# Nanobody edits against a 25S rRNA adenine-N(1) methyltransferase

Target, from Saccharomycetales (possibly a single domain of the enzyme): MILQQDFMKRDLPKSDKEKYNLISCSLVLNFVPSHEERGQMLKRITQFLKKPVASIDKSQQLRLLSSLFLVLPLPCVTNSRYLDKEHLQKIMKSLGFTQTFYHEAKKVAYWIFDWDGKIQRNASFTKKELHSGSNRNNFCITL

Starting nanobody: DVQLQASGGGSVQAGGSLRLSCVASQNKEPFFAVGWYRQVPGSQRERVALIVDDVEFYAGSVEGRFTISRDNAKNSIYLQMNNLKPEDSAVYYCRAIRNGDYWGQGTQVTVSS

Modelled complex:
């Protein structure tokens, strides 16, 4: 998989052969220091995913899915002032991603998001306090 | 190129168990993601179970009854299916993802009441 520092500088794919069916963003987003860069990284991932296709052949109604595997430290969505699981779903849905699997471990959370194949340019999310508390962290994603 | 060969299907009575196997032709690098899907004729193929980077995911309809596993040394992917129900009857397909997206040919599971 591509590391964060290389990914943001990589030339955009010029053809479908340079795109992927599955992209891993595993414990990468939490090391991006800027709230806006976190959102831009998620947005940029859609540029590297293949469009999902419905096959109409007899064996299948086989859909070639295009997905993001996302991993974050659990406190990013359970103990933040500015992000929770529901707000993350809203951000991801604005980029064309539907959450199709979720798994929560003691220290990390895991998602599979399926992409609808449409590049979204109008999504906007500003910093908004969702939860108060002196013991909450400030992890945030803006677009 | 990688070829996946699925096996282990068959007929079983409700409440029984089956173990599906899927062997990959390539043995040098582990797959990033592997999974089992199933399809009833006339329906869309549905995801049953996945391993993505050693994390297991299950469809709600099979959680607690099915277990996905893999053995990278044998290039093999498994689905242990317990407490089988008639609605589990389908063709089961394995899938593996590395830099390509590969599918097995399917193996039929038939559960009679």
């Amino acid at each position: 998989m591509i590391l964060q520092q290389d990914f943001m500088k990589r030339d955009l794919p010029k053809s479908d052969k340079e795109k992927y069916n599955l992209i891993s963003c595993s414990l990468v987003l939490n090391f991006v220091p800027s709230h806006e860069e976190r959102g831009q990284m998620l947005k940029r991932i859609t540029q590297f995913l293949k469009k999902p296709v419905a096959s109409i052949d007899k064996s299948q109604q086989l859909r070639l899915l295009s997905s993001l595997f996302l991993v974050l430290p659990l406190p990013c969505v359970t103990n933040s002032r500015y992000l929770d699981k529901e707000h993350l779903q809203k951000i991801m849905k604005s980029l064309g991603f539907t959450q199709t699997f979720y798994h929560e471990a003691k220290k990390v959370a895991y998602w599979i998001f399926d992409w609808d194949g449409k590049i979204q340019r109008n999504a906007s999310f500003t910093k908004k306090e969702l939860h108060s508390g002196s013991n909450r962290n400030n992890f945030c994603i803006t677009l | 190129d990688v070829q996946l060969q699925a096996s282990g299907g068959g007929s079983v009575q409700a409440g029984g168990s089956l173990r599906l196997s899927c062997v990959a032709s390539q043995n040098k690098e582990p797959f990033f993601a592997v999974g089992w899907y199933r399809q009833v004729p006339g329906s869309q193929r549905e995801r049953v179970a996945l391993i993505v980077d050693d994390v297991e995911f299950y469809a709600g309809s099979v959680e607690g009854r099915f277990t996905i596993s893999r053995d990278n040394a044998k290039n093999s992917i498994y689905l242990q299916m317990n407490n089988l129900k008639p609605e589990d009857s389908a063709v089961y397909y394995c899938r593996a993802i590395r830099n390509g997206d590969y599918w097995g040919q399917g193996t039929q599971v038939t559960v009679s009441s």

The site lay mainly across the target's β-strands, where L22, F69, F101, H103, Y110 and I112 formed a largely nonpolar surface. Polar S24, acidic D114 and a loop carrying Q61 and L62 also belonged to it. The binder met the strands chiefly through CDR2, helped by CDR1 and CDR3, and reached the loop with its framework.

Residues are numbered sequentially along each chain, without an antibody scheme. All structures and outcomes here were computed from predicted interfaces, and none was measured.

## The CDRs across the strands

Following the binder edits F32→Y, L50→E and I97→L, the target was predicted to be bound far worse than by the starting design. That design remained the template, meaning the best so far and the basis of the next variant. Binder F32 had rested on target L22, S24 and F69, L50 on target F101, and I97 on target L22. The variant could not be placed reliably. A charge beside F101 was a plausible cause, but the edits were not separated.

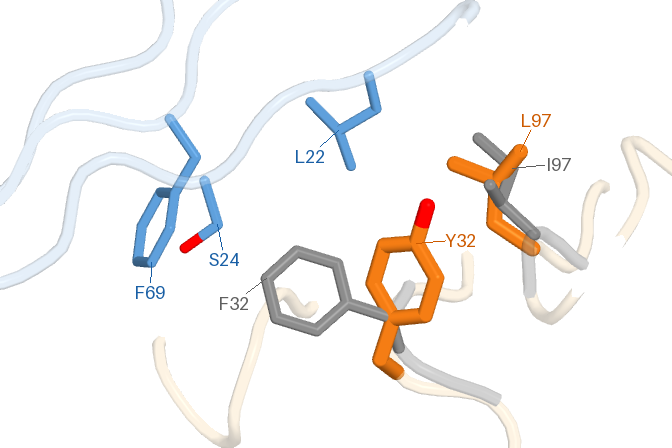
F32→Y and I97→L near target L22, S24 and F69, with old side chains gray, new ones orange and target residues blue. In every panel, a dashed line is a polar contact in that particular model; the text follows the consensus of the predictions, so the two can differ.

The binder bearing D101→S was predicted to engage the target about as tightly as the template did. Aspartate had hydrogen-bonded to target N21 and packed against it, whereas serine only grazed it. That bond apparently contributed little net benefit. The edit was not kept.

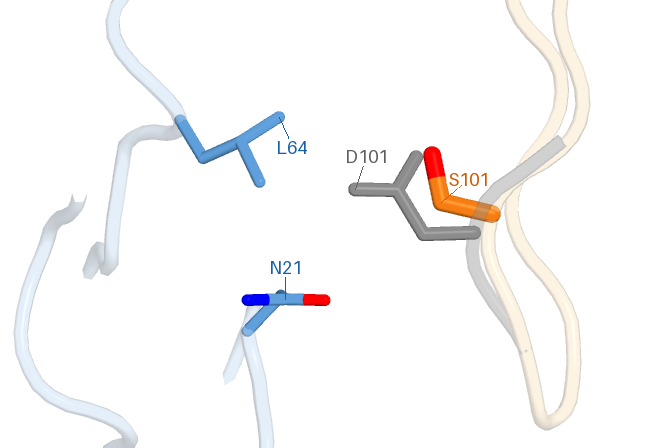
D101→S with target N21 and L64.

The F57→K variant's computed affinity was far lower than the template's. Binder F57 had nestled among target F69, F101, H103, Y110 and I112, and with lysine no dependable pose emerged. A flexible, charged chain was presumably a poor substitute for a flat ring in this aromatic patch. F57 stayed.

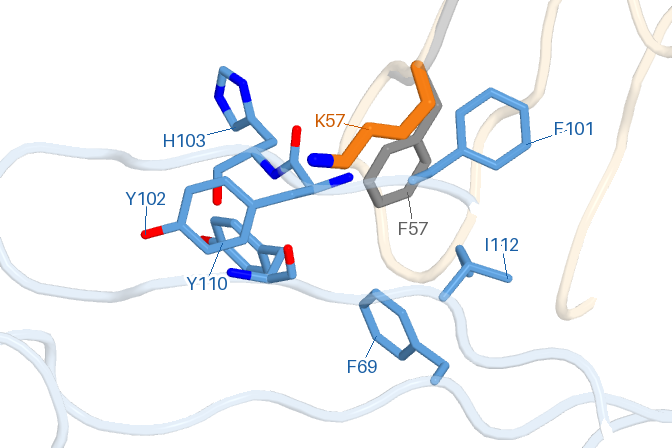
F57→K, laid onto the template's pose, with target F69, F101, Y102, H103, Y110 and I112.

With F32→S, E56→W and A59→Y, predicted binding deteriorated sharply relative to the template, and the set was dropped. Binder E56 and A59 had only brushed target H103 and F101, respectively, while F32 had packed on target L22, S24 and F69. The variant's placement was uncertain, so lost packing at 32 could not be distinguished from crowding by the added rings.

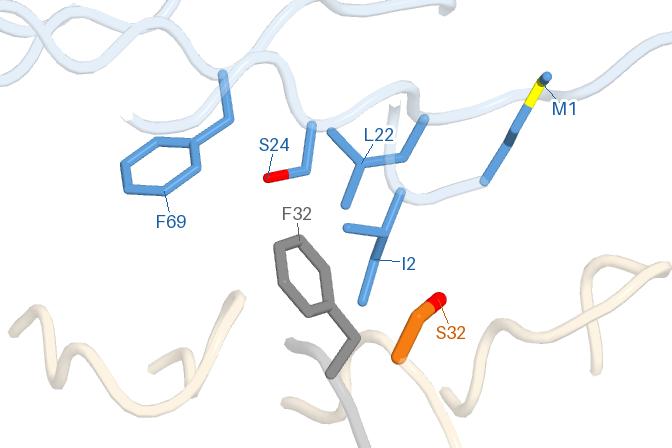
F32→S with target L22, S24 and F69.

Following A59→G, the target was expected to be bound about as well as by the template. Alanine and glycine both made only glancing contact with target F101, suggesting that the methyl group did little at the interface. The template was unchanged.

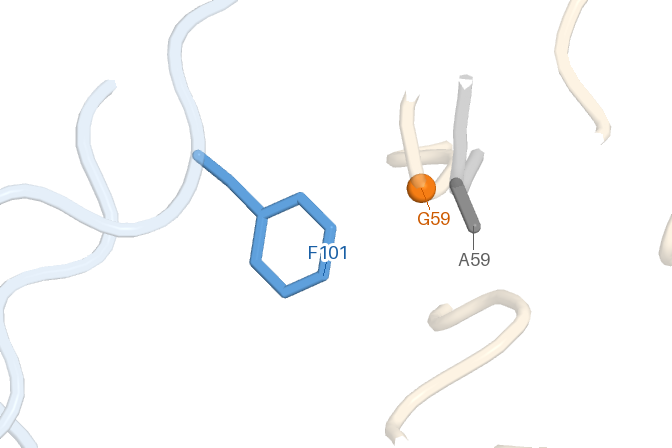
A59→G beside target F101.

The binder bearing A33→L was modelled as engaging the target more tightly than the template did. In CDR1, alanine had scarcely reached target L22, while leucine packed against it. The longer side chain probably buried more nonpolar surface. This variant became the template.

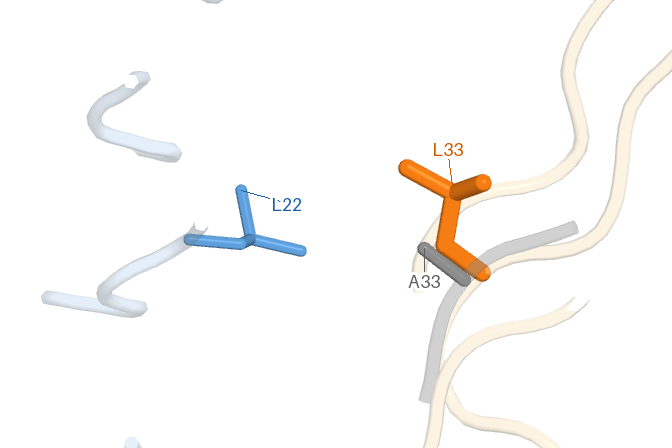
A33→L beside target L22.

## CDR2 and the aromatic patch

For the variant combining V52→W, F57→A and D101→Y, predicted affinity was far below the template's. Binder V52 had leaned on target F69, F57 had spanned the aromatic patch, and D101 had hydrogen-bonded to target N21. No trustworthy arrangement was found for the variant, which was discarded. Losing the F57 ring fitted the earlier lysine result, though either of the other edits could have contributed.

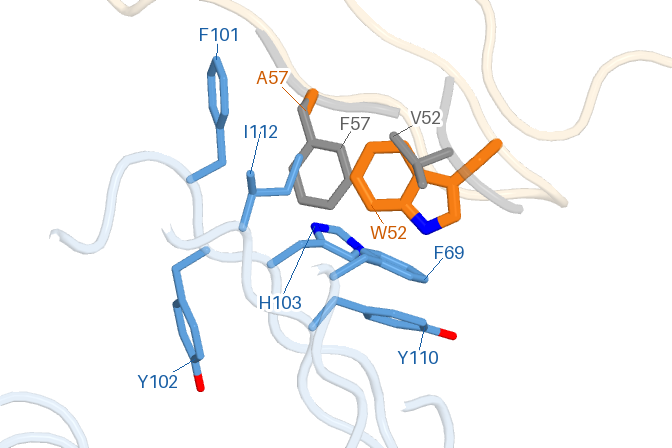
F57→A and V52→W, laid onto the template's pose, with target F69, F101, Y102, H103, Y110 and I112.

With V55→R, modelled binding deteriorated greatly relative to the template. Valine had sat against the rings of target H103 and Y110, and the arginine variant had no reliable pose. This spot seemed to suit a compact nonpolar group better than a long, charged one. V55 was retained.

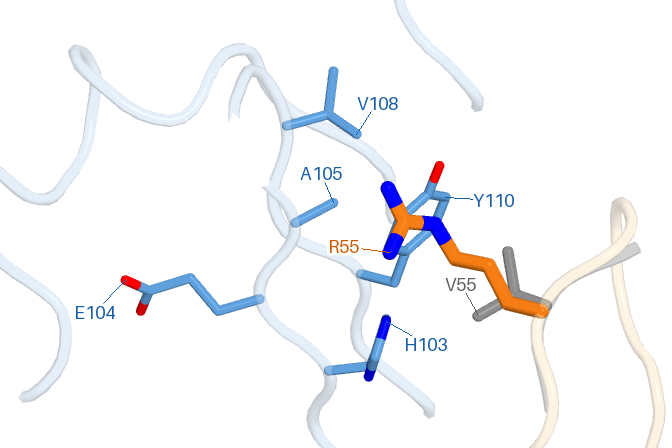
V55→R, laid onto the template's pose, with target H103, Y110 and their neighbors.

Following V52→Y, the target was predicted to be bound worse than by the template. Tyrosine kept the contact with target F69, reached target V71 and Y110, and hydrogen-bonded to target S24. The binder also shifted: its D53 and R95 gained hydrogen bonds to target Y110 and N21, respectively, but its F32 came away from target L22, S24 and F69. The larger ring apparently cost more in CDR1 packing than the new contacts repaid, and the edit was rejected.

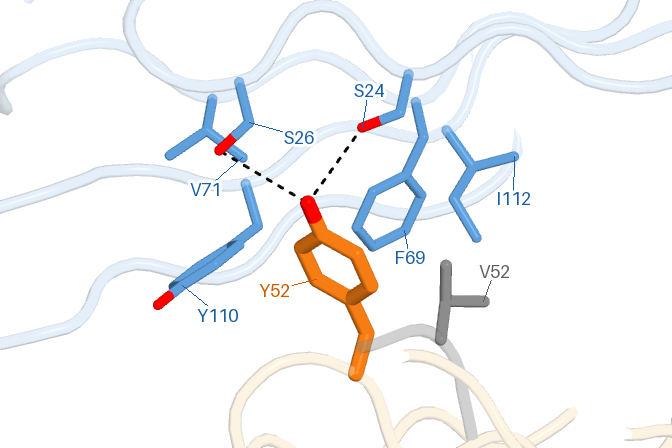
V52→Y with target S24, S26, F69, V71, Y110 and I112.

## CDR3 and target N21

The binder bearing D101→S, this time alongside L33, was predicted to engage the target more tightly than the template did. Serine gave up the hydrogen bond to target N21 and had no consistent contact of its own. Elsewhere, binder Q44 packed on target Q61, binder R45 formed a backbone-to-backbone hydrogen bond with that same residue, and binder F57 reached target Y102.

Releasing N21 may have let the binder settle more closely, although the contacts did not explain why the same edit had been neutral before. S101 entered the template.

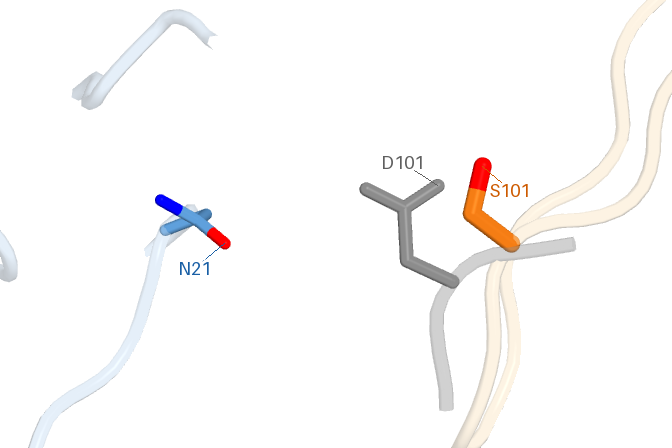
D101→S beside target N21.

## CDR1 and CDR2 around target L22, F69 and F101

The L50→I variant's expected affinity was far lower than the template's. Both isomers packed on target F101, but the variant lost the hydrogen bonds from binder Q39 and R45 to the backbone of target Q60 and Q61, along with the contact between binder F57 and target Y102. Branching nearer the backbone may have subtly changed how the binder sat. L50 stayed.

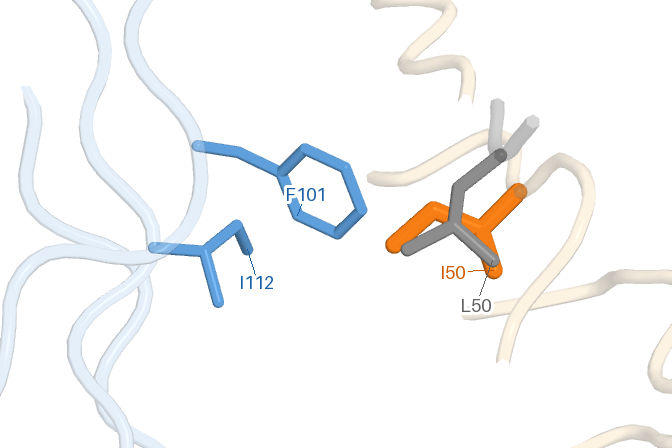
L50→I with target F101 and I112.

With L33→W, V55→I and F57→V, computed binding fell steeply relative to the template, and none was carried forward. In that template's model, binder L33 only skimmed target L22, V55 lay on target H103 and Y110, and F57 covered the aromatic patch. The variant could not be positioned with confidence. All the replacements were hydrophobic, so size and shape evidently mattered too, though no single edit could be blamed.

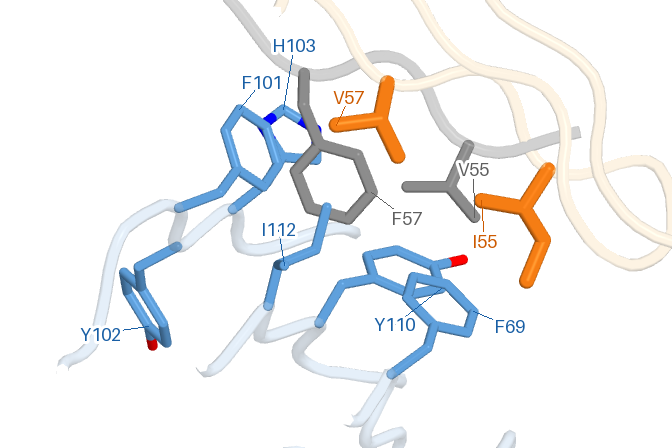
F57→V and V55→I with target F69, F101, Y102, H103, Y110 and I112.

Following F32→R, the target was predicted to be bound far worse than by the template. Arginine still lay against target L22 but lacked phenylalanine's contact with target F69. The pose moved, and binder Q39, Q44 and R45 lost contacts with target Q60 and Q61. A charged group was probably hard to accommodate on this nonpolar surface. The edit was dropped.

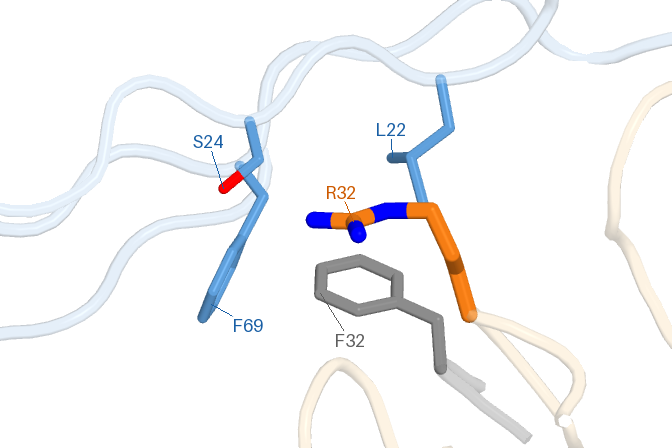
F32→R with target L22, S24 and F69.

The binder bearing E29→Q, F32→L and D53→E was computed to engage the target more tightly than the template did. Binder position 29 had no persistent contact before or after. Leucine at 32 held on to target L22 while giving up target F69. Glutamate at 53 preserved aspartate's packing on target F69 and added a hydrogen bond to target S24, plausibly through the reach of its extra methylene. The gain could not be assigned to one edit, and all three joined the template.

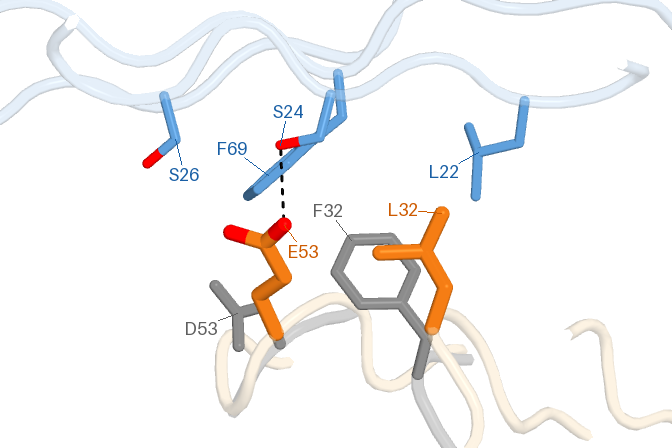
F32→L and D53→E with target L22, S24, S26 and F69.

The V52→S variant's modelled affinity was far lower than the template's. Valine had packed against target F69, and with serine no convincing pose was obtained. A small hydroxyl-bearing side chain likely offered the ring too little nonpolar surface. The template stood.

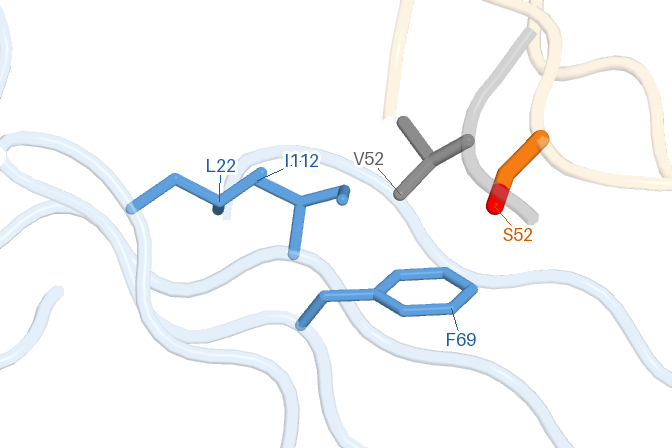
V52→S with target L22, F69 and I112.

With V52→I, predicted binding deteriorated relative to the template. Isoleucine maintained the contact with target F69 and extended to target I112, while binder E53 gained a hydrogen bond to target S26. However, binder L50 lost its packing on target F101, as did binder F57 on target Y102. Even one added carbon seemed enough to disturb the neighbors, and valine was kept.

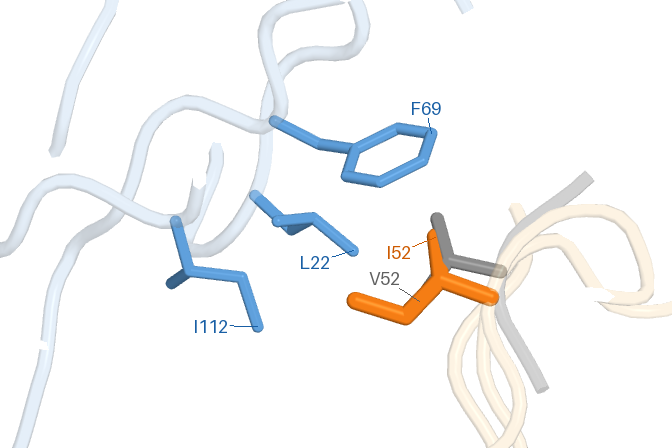
V52→I with target L22, F69 and I112.

## The whole interface

The best design carried E29→Q, F32→L, A33→L, D53→E and D101→S, and was predicted to bind far better than the starting nanobody, with a confidently modelled interface.

Final sequence: DVQLQASGGGSVQAGGSLRLSCVASQNKQPFLLVGWYRQVPGSQRERVALIVEDVEFYAGSVEGRFTISRDNAKNSIYLQMNNLKPEDSAVYYCRAIRNGSYWGQGTQVTVSS

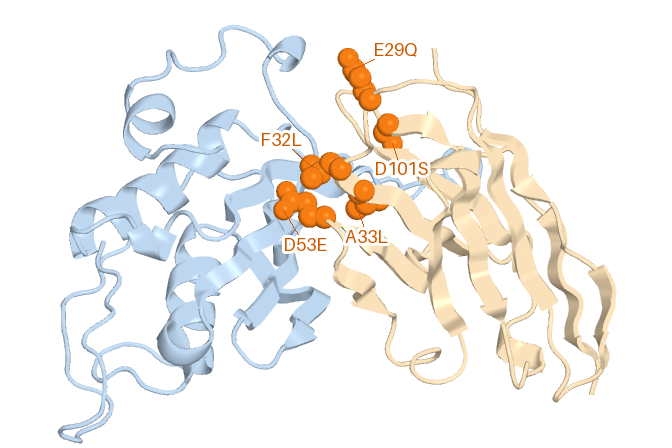
The final complex, with the target pale blue, the binder pale orange and the side chains that differ from the start as orange spheres.

The predictions favored a closely fitted, mostly hydrophobic CDR2 on the target's aromatic patch. That meant phenylalanine at binder 57 spanning the patch, leucine at 50 on target F101, valine at 52 on target F69, and valine at 55 against target F69, H103 and Y110. In CDR1 they favored leucine at 33 on target L22 and, as part of a joint change, leucine at 32 beside it, with glutamate at CDR2 position 53 reaching target S24. Serine was preferred to aspartate at binder 101 once L33 was present.

The framework completed the modelled interface. Binder Q44 lay on target Q61, binder R45 and W103 lay on target L62, and binder R47 packed on target L65 and F101 while forming a salt bridge with target D114.

The predictions disfavored long, positively charged side chains at binder 32, 55 and 57, isoleucine at 50, and both the larger and the smaller replacements tried at 52. Extra contacts at 52 did not pay off when established packing was lost nearby.